Researcher: The target is the ribonuclease P protein component from the Bacteroidota/Chlorobiota group: MSQKLPKSEILRSKKIIQELFQASSSFLYLYPLQIRWISGKAGNSESNTFPQVLFVVPKKKFKKAVLRNLLRRRLKEVYRKNKASFAEKLFQMQYLAIIYIAKEPLSYQEIEKSFCTLLSKETEPKKSE

The starting antibody Fv, numbered sequentially along each chain, is: VH: QVQLVESGPGLVQPSQSLSITCTVSGFSLTDNNIHWVRQSPGKGLEWLGVIFSLGRTLYNAAFISRLSITKDNSKSQVFFKMNSLQPNDTAVYYCDRRRYGRRYASYWGQGTLVTVSA VL: DVLMTQSPLSLPVSLGDQASISCRSSQTLQNPYGKANLEWYLQKPGQSPKLLIYKVSNRFYGVPDRFSGSGSGTDFTLKISRVEAEDLGVYYCFQMYGLPWTFGGGTKLEIK

The two are predicted to dock like this:
């Protein structure tokens, strides 16, 4: 299983991003991260595919673009390095947002710990039509 | 309580398709994942794929070109179809109900022997 | 693929003995922030596999405390502190860390 993050896995659709932040979408929270996702259903994506993923560092908390880009790069690296380890959970998702919610810039290791812990947590699948 | 029963054809001719039905009771397919595993003398236990509670599938890459797993939640049935069988596909085929997290579980059916004639 | 190598292939014991079964992976199964997704199963003659241990060391519901699992990285062990007749059969390890998920080749626990 590849640790790559190809361009086809990057979520860019404004409509889908808006849907991810609706009150009805699934989420889990562990400082410094929040994850939000939309579950895949039969017939709406191919088997054996990772979700399209978005990495969010809020402009309100980090005014300098250099710092936002550094944190976003850390989020991407954490995801890329660990995605294969969580394939069973990730392959159930069609769309995923990984959101940085801390006010201070935390290290790669601190972010990685939160991400891996979040993906290790038991969650009930969101039921939908 | 929890029960899975595989029902298959027994004997399959080379190059034909295999269809197996896993009928479940004691739990809901909308809340559980169903894995498929086969067991043969030459290759031992092989994981083949899974259908998740919401209906997405994940297949072993070695089988993805000829394997399809579907289900009917209202009938409590999971359907396994594999095309282009050859004699080395002779095995006992199992379905396995799995749940993760605090209620971690794995419960296998009794299996069904499928023989592909030489 | 992640190769899972079990040893010994056959383990003859007397009832009441301690038994130890090894499973080694060709790649690390260790998530640095969590336990490996490594399971142990027992298959008794004429039966399907039954889950014993999940995530390296957690006993599944109804499994006696004489069964214990340990290990990390590439090396994992199942121990039975006092073998009983109902423990005889073939033991398999199973990894769910790297796709495709793979089983070990089995270890037959049998009476001397």
């Amino acid at each position: 299983m590849s640790q790559k993050l190809p361009k086809s896995e990057i979520l860019r659709s404004k409509k889908i991003i808006q849907e991810l932040f609706q009150a009805s979408s699934s989420f889990l929270y562990l400082y410094p991260l929040q994850i939000r996702w939309i579950s895949g259903k039969a017939g709406n994506s191919e088997s054996n595919t990772f979700p399209q993923v978005l990495f969010v560092v809020p402009k309100k908390k980090f005014k300098k673009a250099v710092l936002r880009n550094l944190l976003r790069r850390r989020l991407k690296e954490v995801y890329r390095k660990n995605k294969a380890s969580f394939a069973e959970k990730l392959f159930q998702m069609q769309y995923l947002a990984i959101i940085y919610i801390a006010k201070e810039p935390l290290s790669y290791q601190e972010i990685e710990k939160s991400f891996c812990t979040l993906l290790s947590k038991e969650t009930e699948p969101k039921k939908s039509e | 309580q929890v029960q899975l029963v595989e029902s298959g054809p027994g004997l399959v001719q080379p190059s034909q398709s295999l269809s197996i039905t896993c009928t479940v009771s004691g739990f809901s397919l909308t809340d559980n994942n169903i894995h498929w595993v086969r067991q043969s003398p030459g290759k031992g236990l092989e994981w083949l794929g899974v259908i998740f509670s919401l209906g997405r599938t994940l297949y072993n890459a070695a089988f993805i070109s000829r394997l399809s797993i579907t289900k009917d939640n209202s009938k409590s049935q999971v359907f396994f179809k594999m095309n282009s069988l050859q004699p080395n596909d002779t095995a006992v085929y199992y379905c396995d109900r799995r749940r993760y997290g605090r209620r971690y579980a794995s419960y296998w059916g009794q299996g069904t022997l499928v023989t592909v004639s030489a | 693929d992640v190769l899972m190598t079990q040893s010994p292939l056959s383990l003859p014991v007397s009832l009441g003995d301690q038994a130890s079964i090894s499973c080694r992976s060709s790649q690390t199964l260790q998530n640095p922030y969590g336990k490996a997704n490594l399971e142990w199963y027992l298959q008794k003659p004429g039966q399907s596999p039954k889950l014993l241990i999940y995530k390296v060391s957690n006993r599944f519901y109804g499994v006696p405390d004489r069964f214990s699992g340990s290990g990390s990285g590439t090396d994992f062990t199942l121990k039975i502190s006092r073998v009983e007749a109902e423990d005889l059969g073939v033991y398999y390890c199973f990894q769910m860390y790297g796709l495709p998920w793979t089983f070990g080749g089995g270890t037959k626990l049998e009476i001397k």

Modeller: Every structure and binding effect here is computed rather than measured.

Researcher: In the light chain, L:Tyr33 of CDR-L1 lies against the target's Glu112, Lys113 and Cys116. Is L:Y33F better, worse or the same for binding?

Modeller: About the same, as predicted. Phenylalanine keeps those contacts, so the hydroxyl seems dispensable. The starting design remains the parent.

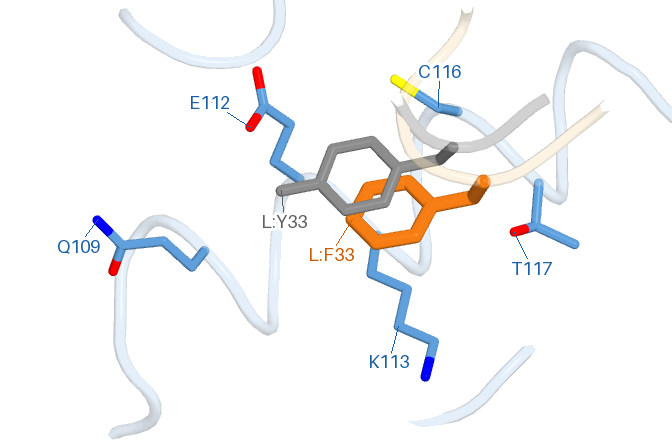
L:Y33F near the target's Glu112, Lys113 and Cys116, with the old side chain gray, the new one orange and target residues blue. Dashes in these pictures mark polar contacts in a single prediction; the text goes by what most predictions agree on, which may be fewer bonds.

Researcher: In the heavy chain, H:Leu54 of CDR-H2 only grazes the target's Ser39 to Ala42. Would H:L54A hurt binding?

Modeller: No, it should help, and this variant becomes the parent. Alanine rests on Ser39, and H:Arg56 gains contact with the target's Gln94. Shedding an underused side chain may let the loop settle closer.

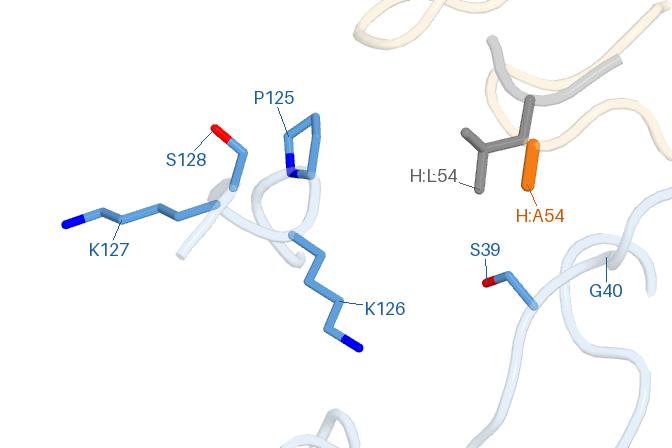
H:L54A beside the target's Ser39 and Gly40.

Researcher: Is H:R56Y+H:L58I+H:G101N an upgrade? H:Arg56 hydrogen-bonds to the target's Thr49, Phe91 and Met93, H:Leu58 touches Asn48 and Phe91, and H:Gly101 in CDR-H3 brushes Glu122.

Modeller: No, it's a large predicted downgrade, so the parent stays. The variant has no reliable placement on the target. Tyrosine probably cannot reproduce arginine's hydrogen bonds, but any of the three changes could be responsible.

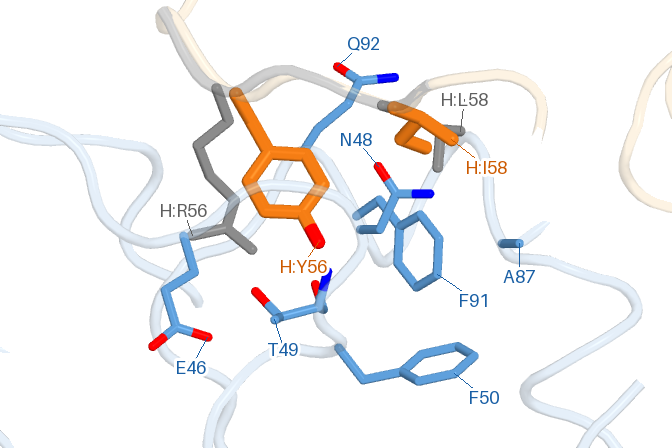
H:R56Y+H:L58I laid onto the parent's pose, near the target's Asn48, Thr49 and Phe91.

Researcher: L:Pro32 in CDR-L1 has no steady contact with the target. Is L:P32S going to bind worse?

Modeller: No, it's predicted to bind better, and we keep it. Serine makes no steady contact either. Elsewhere, H:Tyr100 and L:Met96 reach the target's Lys121 and H:Arg102 reaches Glu124, while the Ser39 and Gln94 contacts go. Removing proline may relax the loop, though the contacts don't directly explain the gain.

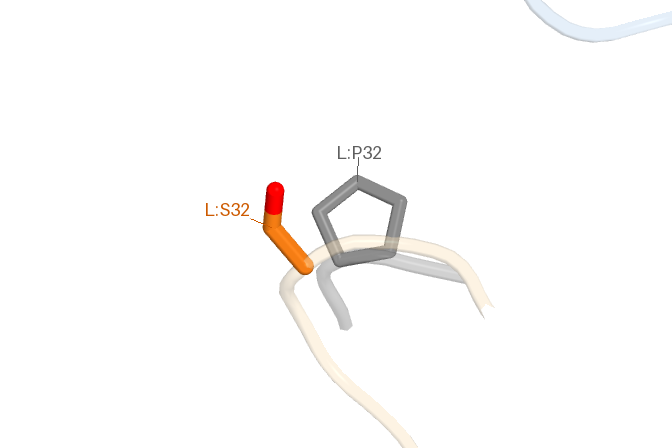
L:P32S, with no target residue close enough to draw.

Researcher: H:Arg56 now bonds to the target's Thr49 and the backbones of Glu46, Phe91 and Met93, while L:Asn31 touches Cys116. How does H:R56K+L:N31R compare with the parent?

Modeller: It's predicted to be better, and both changes carry forward. H:Lys56 bonds to Thr49 and the backbones of Thr49, Phe91 and Met93, and its own backbone pairs with Gly40. Lysine's compact charged tip plausibly suits that cluster of oxygens. L:Arg31 forms a salt bridge with the target's Glu88, bonds to the Ser85 backbone and touches Phe86. L:Ser32 also gains bonds to Asn82 and Glu112, though H:Phe52 and H:Tyr100 leave Glu88. Neither change can take the credit alone.

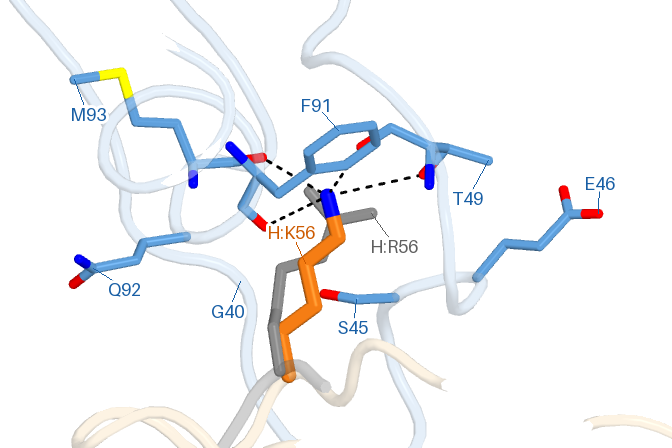
H:R56K among the target's Gly40, Thr49, Phe91 and Met93.

Researcher: H:Ala54 is back against the target's Ser39. Would H:A54Y hurt?

Modeller: Yes, it's predicted to hurt badly, so alanine stays. Tyrosine touches Ser39, Gly40 and Pro125, but H:Lys56 loses its hold on Gly40. With alanine also beating leucine, the likely lesson is that bulk here keeps the loop from seating.

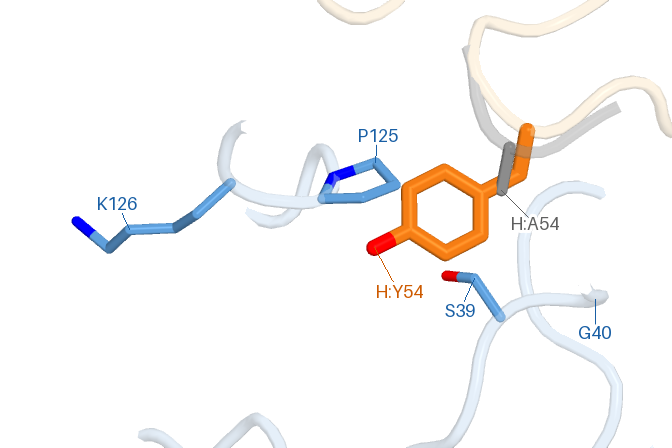
H:A54Y near the target's Ser39, Gly40 and Pro125.

Researcher: Is H:F52Q+L:Y33D+L:L99Y an upgrade? H:Phe52 in CDR-H2 lies on the target's Phe91 and Gln92, L:Tyr33 on Glu112, Lys113 and Cys116, and L:Leu99 in CDR-L3 on Ala87 and Phe91.

Modeller: No, it's a steep computed downgrade with no dependable pose, and we discard it. Two rings give way to polar groups, aspartate may repel Glu112, and tyrosine may crowd Phe91. Their effects can't be separated.

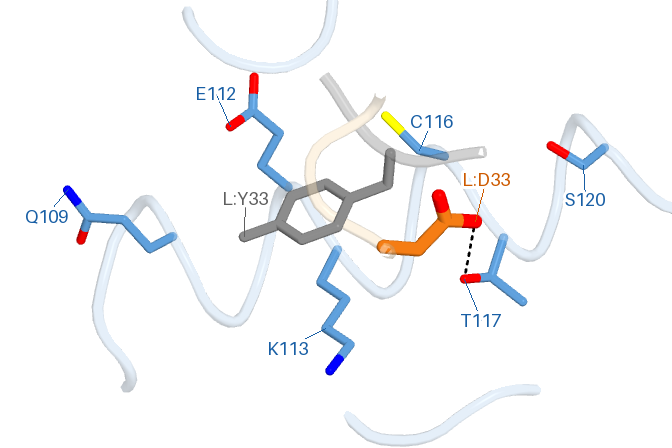
L:Y33D near the target's Glu112, Lys113 and Cys116.

Researcher: The framework residue L:Tyr54 makes no lasting target contact. Will L:Y54E bind worse?

Modeller: No, about equally in the prediction, so the parent stands. Glutamate stays out of contact too. L:Arg31 loses its salt bridge to the target's Glu88, which suggests that bridge isn't essential.

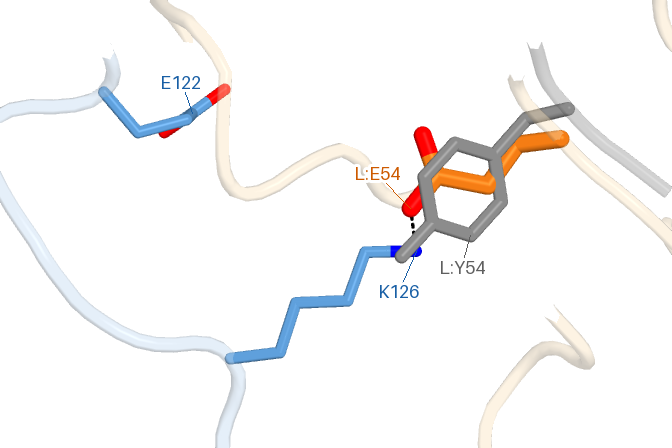
L:Y54E with the target's Glu122 and Lys126.

Researcher: H:Gly55 in CDR-H2 skims the target's Gly40, Lys41 and Ala42. Is H:G55Y better, worse or the same?

Modeller: Worse, by the prediction, so glycine stays. Tyrosine lies against Lys41 and Ala42, but the hydrogen bonds from H:Lys56 to Gly40 and H:Thr57 to Ser47 disappear. The turn may need glycine's small size or backbone freedom.

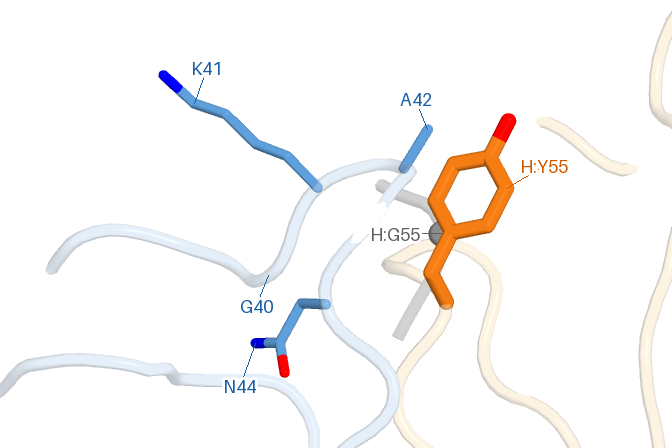
H:G55Y beside the target's Gly40, Lys41 and Ala42.

Researcher: L:Trp101 in CDR-L3 rests against the target's Glu88. Would L:W101R hurt?

Modeller: Yes, it's expected to, and we keep tryptophan. Arginine forms a salt bridge with Glu88 and bonds to the Ala84 backbone, but the pose shifts and CDR-H2 loses its Ser39 and Gln92 contacts and the Gly40 bond. The broad ring probably helps set the binder's orientation.

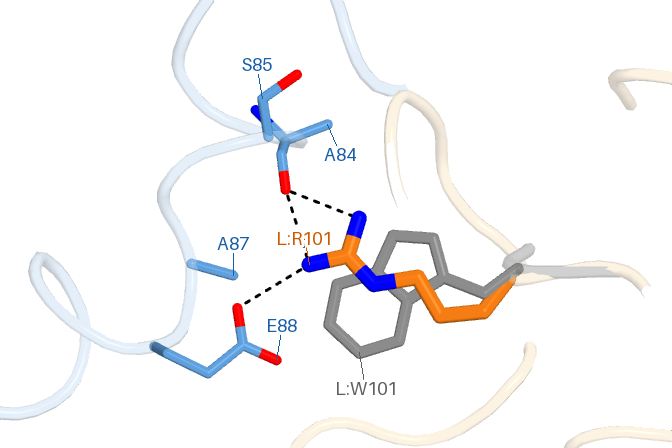
L:W101R near the target's Ala84 and Glu88, with the parent laid onto the variant's pose.

Researcher: H:Phe52 sits against the target's Phe91 and Gln92. Is H:F52L alone an upgrade?

Modeller: No, it's a major predicted downgrade, and the parent is unchanged. Leucine touches both residues plus Glu88, and nearby heavy-chain residues gain hydrogen bonds to Glu88 and Gln92. Yet H:Ala54 leaves Ser39 and H:Lys56 leaves Gly40. The flat ring may brace CDR-H2 in a way that neither leucine nor those extra bonds can replace.

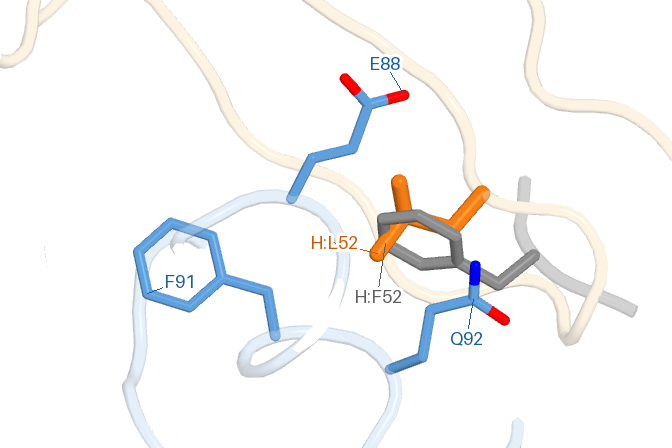
H:F52L with the target's Glu88, Phe91 and Gln92.

Researcher: H:Thr57 in CDR-H2 hydrogen-bonds to the target's Ser47 and pairs backbones with Asn48. Is H:T57A going to bind worse?

Modeller: Yes, the prediction is worse, so threonine stays. Alanine keeps only a bond from its backbone to Ser47. H:Lys56 also loses its Met93 bond, and L:Arg31 its salt bridge. Threonine's hydroxyl and branched shape likely align this segment with the target's loop.

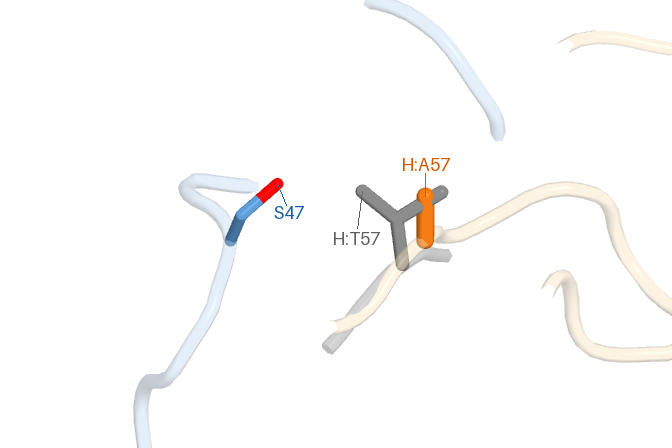
H:T57A next to the target's Ser47.

Researcher: How does H:T30S+H:K56N+L:Y33K compare? H:Thr30 in CDR-H1 has no steady contact, H:Lys56 bonds to the target's Gly40, Thr49, Phe91 and Met93, and L:Tyr33 covers Glu112, Lys113 and Cys116.

Modeller: It's predicted to be much worse and isn't kept. No trustworthy pose emerges. Asparagine lacks lysine's reach and charge, and L:Tyr33 loses its ring. Either could matter, but no change is isolated.

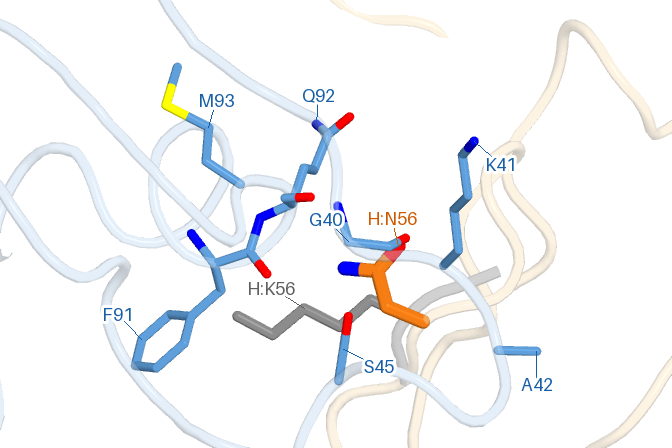
H:K56N laid onto the parent's pose, near the target's Gly40, Phe91 and Met93.

Researcher: In CDR-H3, H:Arg102 has a salt bridge with the target's Glu124. Neither H:Arg103 nor L:Gly34 in CDR-L1 makes steady contact. Would H:R102Y+H:R103K+L:G34V hurt?

Modeller: No, it should help, and all three carry forward. H:Tyr102 has no steady contact and H:Lys103 only brushes Glu124, but L:Val34 settles against the target's Phe86 and Ser120. H:Arg99 gains a salt bridge with Glu122 and H:Tyr100 bonds to the Thr123 backbone, while L:Arg31 loses its bridge and L:Tyr33 leaves Cys116. New hydrophobic packing and a rearranged CDR-H3 could both contribute.

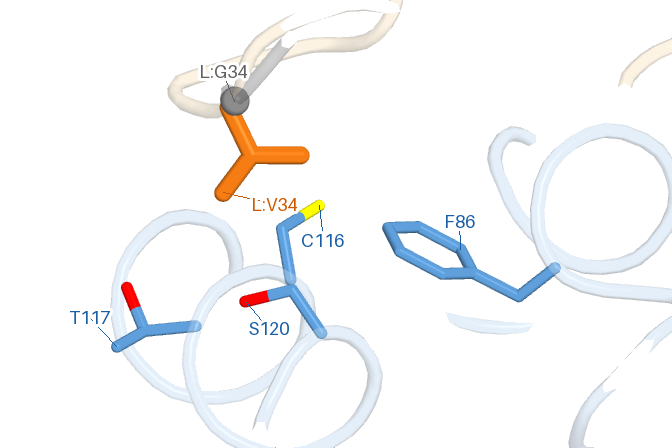
L:G34V near the target's Phe86 and Ser120.

Researcher: Which design is best overall?

Modeller: That last variant, which combines H:L54A+H:R56K+H:R102Y+H:R103K+L:N31R+L:P32S+L:G34V. It is predicted to bind far better than the start, with a confidently modelled interface.

Its sequence is: VH: QVQLVESGPGLVQPSQSLSITCTVSGFSLTDNNIHWVRQSPGKGLEWLGVIFSAGKTLYNAAFISRLSITKDNSKSQVFFKMNSLQPNDTAVYYCDRRRYGYKYASYWGQGTLVTVSA VL: DVLMTQSPLSLPVSLGDQASISCRSSQTLQRSYVKANLEWYLQKPGQSPKLLIYKVSNRFYGVPDRFSGSGSGTDFTLKISRVEAEDLGVYYCFQMYGLPWTFGGGTKLEIK

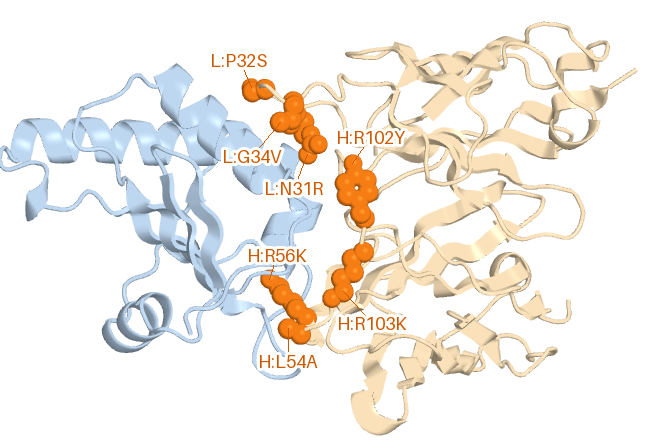
The whole final complex, with the target pale blue, the binder pale orange and side chains that differ from the start as orange spheres.

Researcher: What does this target want from a binder?

Modeller: The predictions favor a closely seated CDR-H2, with an aromatic ring at H:52, small residues at H:54 and H:55, a long, positive side chain at H:56 and threonine at H:57. That loop grips the target's Ser39 and Gly40, Ser45 to Thr49, and Phe91 to Met93.

They also favor tryptophan at L:101 against Glu88 and serine over proline at L:32, while either tyrosine or phenylalanine serves at L:33. In the best model, H:Leu58 and L:Leu99 cover the target's Phe91, L:Arg31 and L:Val34 cover Phe86, and H:Arg99 and L:Lys55 pair with Glu122, though none was tested alone.

Avoid bulk at the tip of CDR-H2, and avoid trading the H:52 or L:101 rings for extra polar contacts. Variants that added contacts but lost the backbone bond between H:Lys56 and the target's Gly40 were consistently predicted to bind worse.